# Editing an antibody Fv against a Bacillaceae tRNA methyltransferase

The target is a Bacillaceae tRNA methyltransferase, possibly a single domain of it: MKLIQNMVNYKVNIITGAELFKYARQFNVKISREDAEKIADYVRGKQLDIFDDEARSKALKDIAKITSPLTAKEINRVFVLLAK

The starting antibody Fv is: VH: QVQLVQSGAEVKKPGASVKVSCKASGYTFNYYRTHWVRQAPGQGLEWMGRILGIFGLKKYAPRLQDRVTMTRDTSTSTVYMELSSLRSEDTAVYYCARDGPSPADGLAYWGQGTTVTVSS VL: DVVMTQSPLSLPVTLGQPASISCKSSQSVKNFFGDDELNWFQQRPGQSPRRLIYEASQRDSGVPDRFSGSGSGTDFTLKISRVEAEDVGVYYCMQSKSSYYTFGQGTRLEIK

Computed backbone of the complex, before any changes:
Amino acid sequence: MKLIQNMVNYKVNIITGAELFKYARQFNVKISREDAEKIADYVRGKQLDIFDDEARSKALKDIAKITSPLTAKEINRVFVLLAK
Amino acid sequence: QVQLVQSGAEVKKPGASVKVSCKASGYTFNYYRTHWVRQAPGQGLEWMGRILGIFGLKKYAPRLQDRVTMTRDTSTSTVYMELSSLRSEDTAVYYCARDGPSPADGLAYWGQGTTVTVSS
Amino acid sequence: DVVMTQSPLSLPVTLGQPASISCKSSQSVKNFFGDDELNWFQQRPGQSPRRLIYEASQRDSGVPDRFSGSGSGTDFTLKISRVEAEDVGVYYCMQSKSSYYTFGQGTRLEIK
């Protein structure tokens, strides 16, 4: 259980915009390639723990600011699927 | 059409374990959480935990976490719930249920229930 | 722990009259985007629970329009505008905001 969470967090912290856009399409999460790049730049190197409620909430707020509230809502579908 | 079909009724003695299955069909199993909810005779609903299809990520109700184990088999789209060290108060109907497609959308589809009776 | 408290626990109603069930949560069930993650279920005698309402007020497909949900944050209400014989059963609210889902105690609706 903890090992799988660490692998997911690791992937998030090194993810590229191209990878994020590809995974978003696979999960029917509607974000633009431009927004995928912005989100990947934001999360890279932050050691984000998406399984921690406070860290995830802060990340959602930041993502809404750098992209849009609609894009943040789409990303939250994946966050909730994995973490909630 | 979404369906959740559960295994048949079980009769167990105290101290034994029970494993109930829930076979999913009509949707992409990997992209949804499956939950287990139980109901003792004449009582309300108690959430037991859930498992995510794609990674098997789990959360268990704190009261049950030492005795419950949830697993899944993605190749058969089947979820399993095992409850160990059974007591008479574990006598209940056990339901599997799937979340809806959005975060605000809990337990949209339910299995038919599996009766587990724990008696001496 | 999000505690869900229903009232009344027993609700005798005359056929054709309205019914109202209250559900209160110990914490807000509103997410970051303003959606209330509050669900209502009906359990007829001998049957599995069936969801009636999600997101506090959204009716599931196939649920009669005499059922409606309202409320926000911590206070929620399920209403049946005209009770029918088939509405007999137990009604539960449930929050799905937390990773740990919790149900209200249930409200038994009976025809008097």
């Amino acid at each position: 259980m903890k090992l799988i969470q660490n692998m997911v967090n690791y992937k998030v912290n090194i993810i590229t915009g191209a990878e994020l856009f590809k995974y978003a399409r696979q999960f029917n999460v509607k974000i633009s390639r431009e927004d995928a790049e912005k989100i990947a730049d934001y999360v890279r190197g932050k050691q984000l723990d998406i399984f921690d409620d406070e860290a995830r909430s802060k990340a959602l707020k930041d993502i809404a600011k750098i992209t849009s509230p609609l894009t943040a809502k789409e990303i939250n579908r994946v966050f909730v699927l994995l973490a909630k | 059409q979404v369906q959740l079909v559960q295994s048949g009724a079980e009769v167990k003695k105290p101290g034994a374990s029970v494993k109930v299955s829930c076979k999913a069909s009509g949707y992409t199993f990997n992209y949804y959480r499956t939950h287990w909810v139980r109901q003792a005779p004449g009582q309300g609903l108690e959430w037991m935990g859930r498992i995510l299809g794609i990674f098997g990520l789990k959360k268990y109700a704190p009261r049950l976490q030492d005795r419950v184990t949830m697993t899944r088999d993605t190749s058969t789209s089947t979820v399993y719930m095992e409850l160990s060290s059974l007591r008479s108060e574990d006598t209940a109907v056990y339901y599997c249920a799937r979340d809806g497609p959005s975060p605000a959308d809990g337990l949209a589809y339910w299995g038919q229930g599996t009766t587990v009776t724990v008696s001496s | 722990d999000v505690v869900m408290t229903q009232s009344p626990l027993s609700l005798p109603v005359t056929l054709g009259q309205p019914a109202s069930i209250s559900c209160k949560s110990s914490q807000s069930v509103k997410n970051f985007f303003g959606d209330d993650e509050l669900n209502w279920f009906q359990q007829r005698p001998g049957q599995s629970p069936r969801r009636l309402i999600y997101e506090a007020s959204q009716r599931d497909s196939g649920v009669p329009d005499r059922f409606s949900g309202s409320g926000s944050g911590t206070d929620f209400t399920l209403k049946i505008s005209r009770v029918e014989a088939e509405d007999v059963g137990v009604y539960y609210c449930m929050q799905s905001k937390s990773s740990y889902y919790t149900f209200g105690q249930g409200t038994r609706l009976e025809i008097k």

The site is mostly helical and centres on the target's final stretch, from Ala72 to the terminal Lys84, with Ile4, Phe27, Phe51 and Lys61 also taking part. Antibody residues are marked VH or VL and numbered sequentially along each chain; unmarked residues belong to the target. All structures and binding effects here are computed, and confirming them would take experiments.

1. What does VH p.Phe55Ser/VL p.Ser99Tyr do, when the phenylalanine rests on Leu82 and the serine on Lys84? The variant scores far below the start. The tyrosine adds hydrogen bonds to Asp53 and Arg56, but VH Ser55 only grazes Ile4, and VH Leu52 and VH Leu57 both leave Leu82. The lost hydrophobic packing probably outweighs the polar gains.

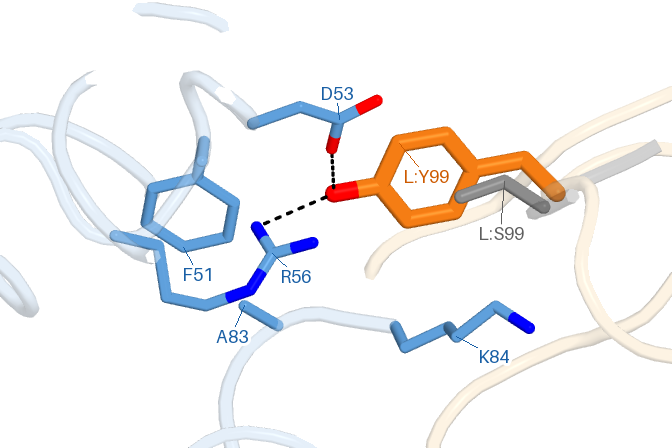
VL p.Ser99Tyr near Asp53, Arg56 and Lys84, with the old side chain gray, the new one orange and target residues blue. Dashes in these pictures mark polar contacts in a single prediction; the text counts only contacts that most of the models share.

2. VH Lys59 hydrogen-bonds to the Ala83 backbone and VL Asp35 forms a salt bridge with Lys73, so how does VH p.Lys59Arg/VL p.Asp35Arg fare? It comes out behind in the prediction. VH Arg59 adds a bond to the Phe51 backbone but sits near Arg56, while VL Arg35 faces Lys73. Repulsion between positive charges is a likely cause.

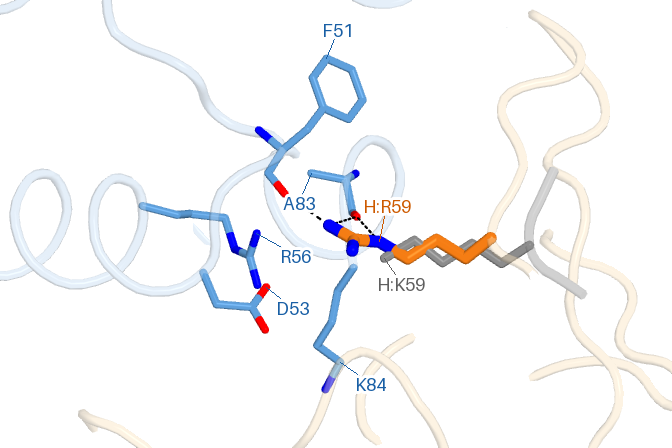
VH p.Lys59Arg with target Phe51, Arg56 and Ala83.

3. What about VH p.Leu52Phe/VL p.Lys97Asp, replacing a leucine against Leu81 and Leu82 and a lysine that skims Lys84? The pair is expected to hurt. The ring reaches Phe27 and the aspartate pairs with Lys84, but VL Glu37 loses its own salt bridge there and VH Lys59 releases Ala83. The new contacts seem to come at the expense of existing ones.

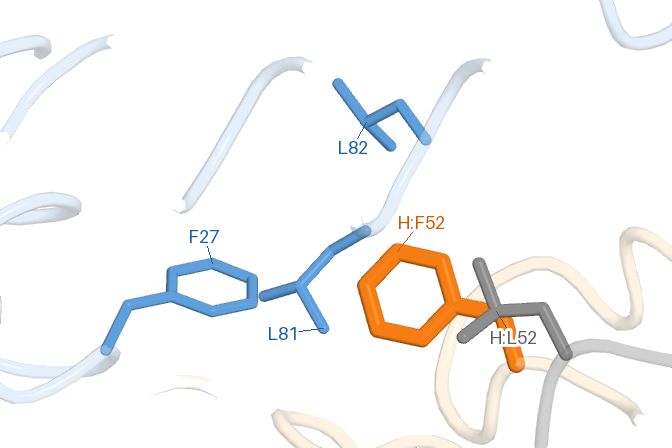
VH p.Leu52Phe among target Phe27, Leu81 and Leu82.

4. How does VH p.Phe55Leu do alone, removing the ring that lies on Leu82? It scores above the start and becomes the running best. The leucine settles against Ile4, and VH Leu57 picks up Met1. A smaller side chain that is still hydrophobic may fit this patch more comfortably.

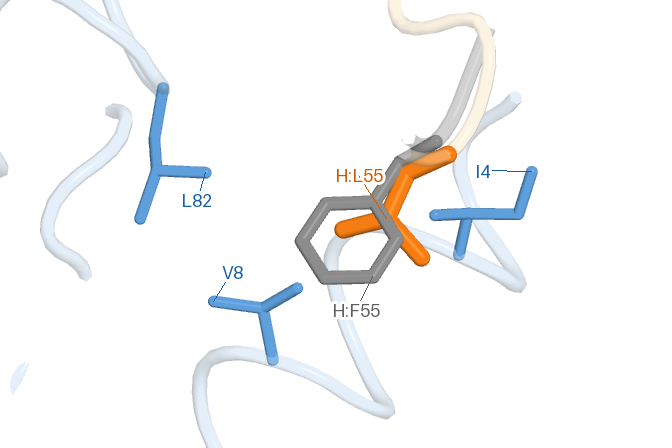
VH p.Phe55Leu beside target Ile4, Val8 and Leu82.

5. What follows from VH p.Arg50Asp/VL p.Asp35Tyr, where the arginine bonds to the Lys84 backbone and the original aspartate pairs with Lys73? This variant falls far behind the running best in the prediction. It cannot be placed reliably on the target, so its contacts are unknown. Giving up both polar anchors may be responsible.

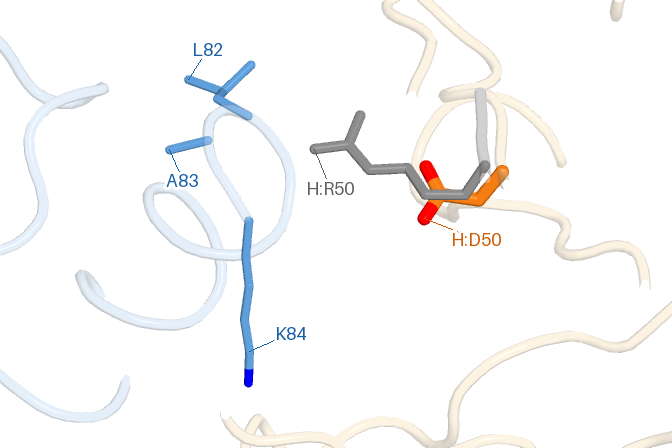
VH p.Arg50Asp with target Leu82, Ala83 and Lys84.

6. VH Tyr31 leans on Phe27, and VH Arg33 touches Leu81 while bonding to the Val80 and Lys84 backbones. Does VH p.Tyr31Leu/p.Arg33Lys make a difference? It scores about level, and the running best stays. Both replacements keep those contacts. The lysine adds a bond to the Leu81 backbone while VH Lys59 loses Ala83, perhaps an even trade.

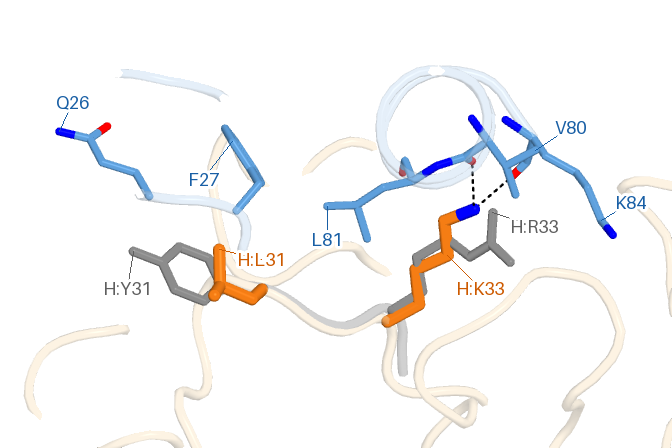
VH p.Tyr31Leu/p.Arg33Lys with target Phe27, Val80, Leu81 and Lys84.

7. What happens with VH p.Arg33Ser/VL p.Phe32Met, changing that same arginine and a ring lying against Lys61? The prediction puts it behind. Methionine touches Leu60 as well as Lys61, but the serine finds no lasting partner, and VH Leu52 slips off Leu81 and Leu82. The long arginine may help hold its neighbours in position.

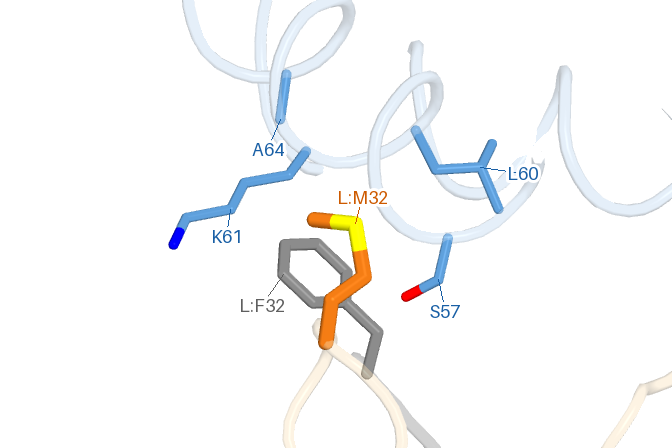
VL p.Phe32Met near target Leu60 and Lys61.

8. VL Glu37 makes a salt bridge with Lys84, which VL Lys97 only brushes. Where does VL p.Glu37Leu/p.Lys97Arg land? It comes out ahead in the prediction, and both edits are carried forward. The leucine has no stable target contact, while the arginine takes over a backbone hydrogen bond to Lys84 from VL Ser96, and VH Pro103 gains Leu81. With a salt bridge gone and like charges close together, the contacts do not readily explain the gain.

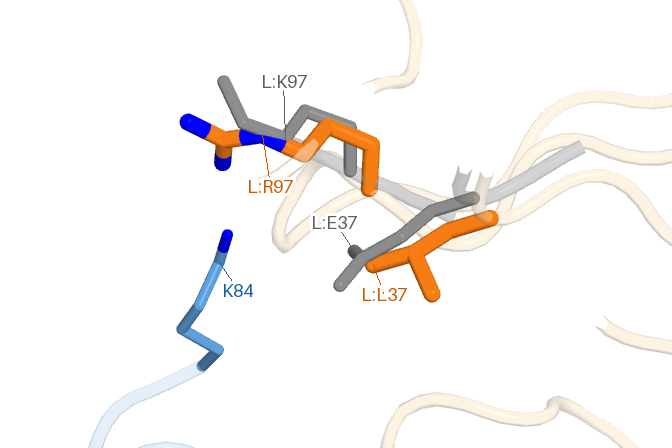
VL p.Glu37Leu/p.Lys97Arg around target Lys84.

9. How does VH p.Tyr31Leu/p.Tyr32His compare, given that the first tyrosine meets Gln26 and Phe27 and the second hardly reaches Leu81? The prediction is essentially unchanged, and neither edit is kept. Leucine retains Phe27 and histidine stays peripheral, suggesting that neither tyrosine is essential.

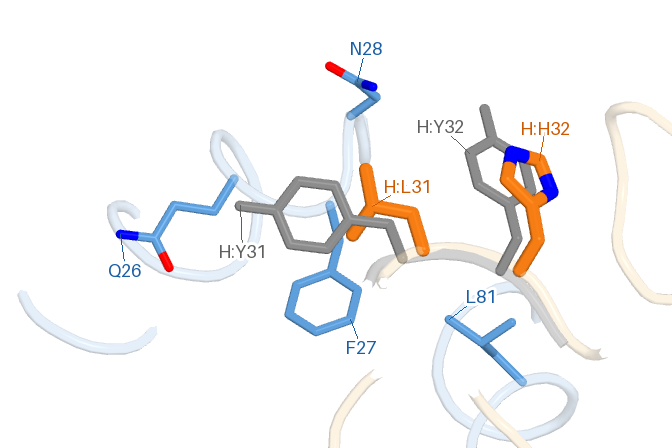
VH p.Tyr31Leu/p.Tyr32His with target Gln26, Phe27 and Leu81.

10. VH Arg50 holds the Lys84 backbone, and VL Phe33 lies across Ala72, Lys73 and Asn76. What does VH p.Arg50Tyr/VL p.Phe33Ser bring? It scores far below the running best, and no dependable arrangement of the complex emerges. As in variant 5, losing VH Arg50 is a plausible cause, but the accompanying edit could matter as much.

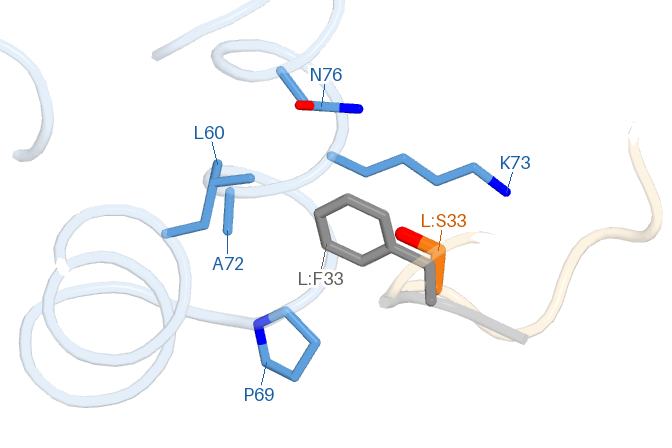
VL p.Phe33Ser, with the variant laid onto the earlier design's pose, near target Ala72, Lys73 and Asn76.

11. What of VH p.Arg33Lys/p.Pro103Ala, which alters the backbone-binding arginine and a proline nestled against Arg77, Val80 and Leu81? Together the edits are expected to hurt. Lysine preserves the arginine's contacts, but alanine makes no consistent contact, and VL Arg97 loses its bond to Lys84. The missing proline packing may contribute, though this pair cannot separate the causes.

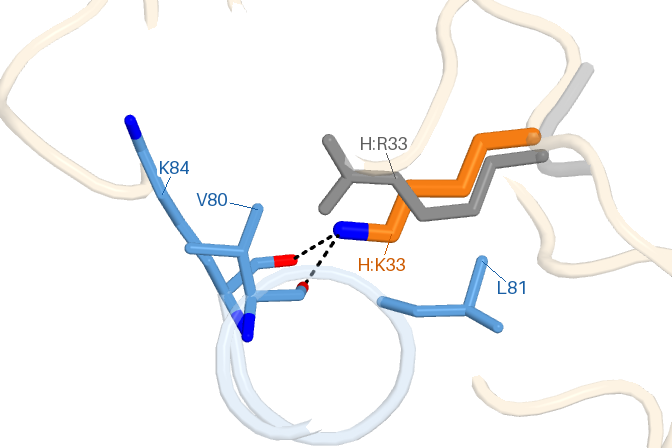
VH p.Arg33Lys with target Val80, Leu81 and Lys84.

12. And VH p.Pro103Gly by itself, at that same spot on Arg77, Val80 and Leu81? It scores below the running best. Glycine only just reaches Arg77, and a new salt bridge from VH Asp105 to Lys84 does not make up the difference. Proline probably supplies both a nonpolar surface and a stiffer loop.

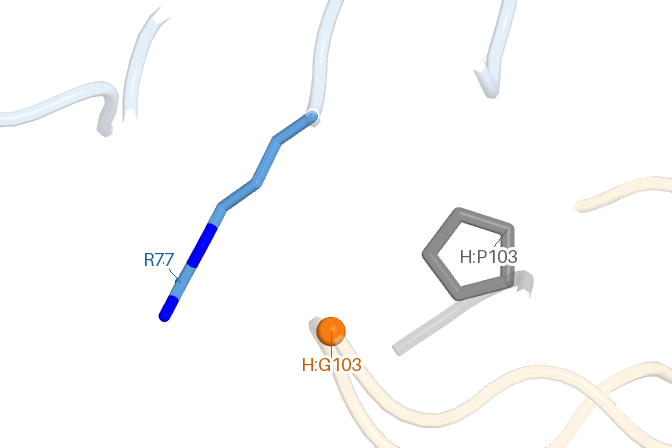
VH p.Pro103Gly near target Arg77, with the old binder laid onto the new pose.

13. With VH Leu55 on Ile4 and VH Pro103 on Arg77, Val80 and Leu81, how does VH p.Leu55Tyr/p.Pro103Tyr turn out? It ends up far behind in the prediction. VH Tyr55 adds Val8 and Leu82, while VH Tyr103 bonds to the Phe27 backbone but gives up Val80. The contacts alone do not account for so large a drop; the rings may be too bulky.

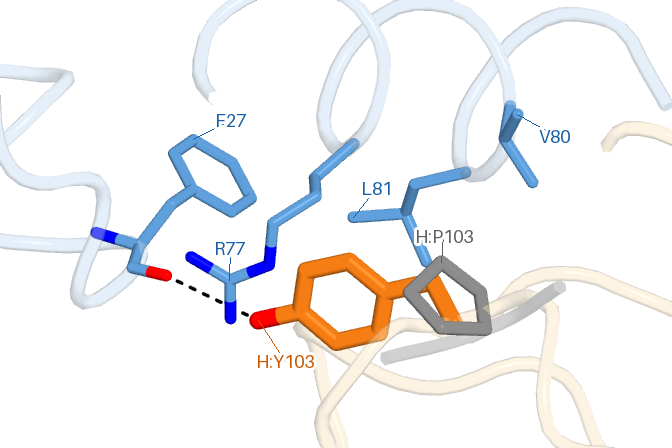
VH p.Pro103Tyr among target Phe27, Arg77, Val80 and Leu81.

14. What does VH p.Arg33Lys do on its own, where arginine touches Leu81 and bonds to the Val80 and Lys84 backbones? The edit is expected to hurt. Lysine keeps those bonds and adds another to Leu81, yet other VH contacts with Arg77, Leu82 and Ala83 disappear. Arginine may support its surroundings better, although the level result of variant 6 suggests that context matters.

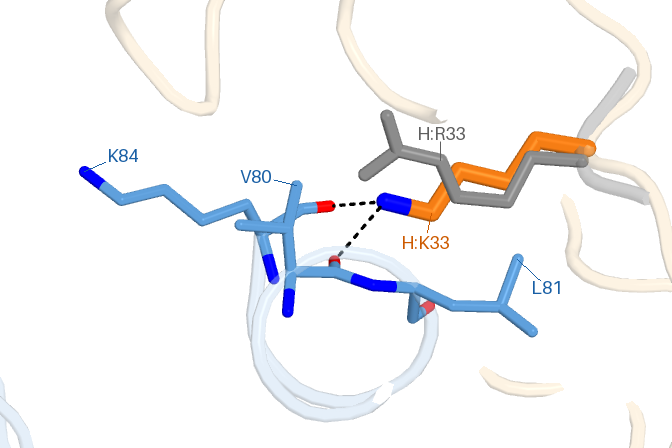
VH p.Arg33Lys beside target Val80, Leu81 and Lys84.

15. VH Lys58 has only a glancing contact with Met1, while VL Phe33 covers Ala72, Lys73 and Asn76. How does VH p.Lys58Val/VL p.Phe33Ile fare? It scores far below the running best. Valine rests on Met1, but isoleucine holds only Lys73, leaving Ala72 and Asn76 to VL Phe32. A branched side chain probably cannot cover this helix as a flat ring does.

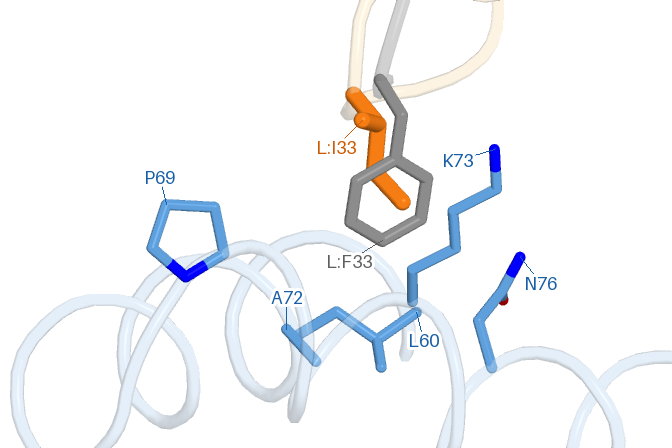
VL p.Phe33Ile with target Ala72, Lys73 and Asn76.

16. What comes of VH p.Lys58Thr/p.Ser102Asn, at residues that lightly brush Met1 and Arg77, respectively? The pair is expected to help and joins the running best. Threonine has no persistent target contact, while asparagine lies against Arg77. That added reach may explain the gain, despite VH Leu57 leaving Leu82, but neither edit is tested alone.

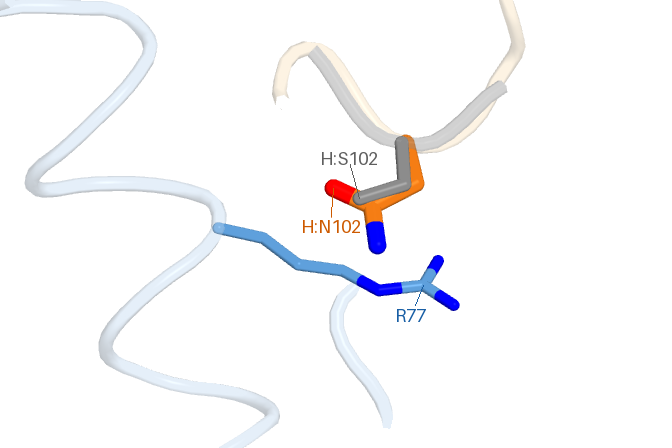
VH p.Ser102Asn next to target Arg77.

The overall best is variant 16, which carries VH p.Phe55Leu/p.Lys58Thr/p.Ser102Asn and VL p.Glu37Leu/p.Lys97Arg. It scores far above the start, and its interface is modelled with confidence.

Its sequence is: VH: QVQLVQSGAEVKKPGASVKVSCKASGYTFNYYRTHWVRQAPGQGLEWMGRILGILGLTKYAPRLQDRVTMTRDTSTSTVYMELSSLRSEDTAVYYCARDGPNPADGLAYWGQGTTVTVSS VL: DVVMTQSPLSLPVTLGQPASISCKSSQSVKNFFGDDLLNWFQQRPGQSPRRLIYEASQRDSGVPDRFSGSGSGTDFTLKISRVEAEDVGVYYCMQSRSSYYTFGQGTRLEIK

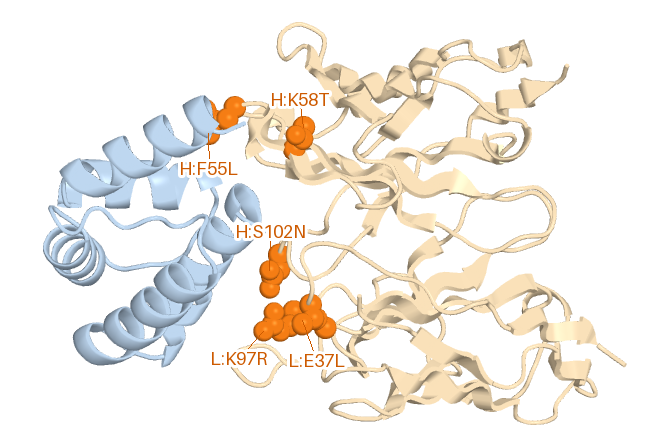
The whole final complex, with the target pale blue, the binder pale orange and side chains that differ from the start as orange spheres.

So what does this target want from a binder? The predictions favor moderately sized hydrophobic side chains over Ile4, Phe51, Leu81 and Leu82, supplied by leucines at VH 52, 55 and 57. Along the last helix they favor proline at VH 103 and phenylalanine at VL 33, with an acidic VL 35 opposite Lys73. The backbone at the target's end is best met by long hydrogen-bond donors: VH Arg33, VH Arg50 and VH Lys59. VH Asn102 and VL Arg97 are favored together with their partner edits, and VH 31 appears tolerant of leucine.

The predictions argue against shrinking the main contact residues to serine, alanine or glycine, crowding the hydrophobic patch with larger rings, or placing a positive charge opposite Lys73, though much of that evidence comes from paired edits. An extra hydrogen bond or salt bridge is not expected to help if it unsettles the packing already in place.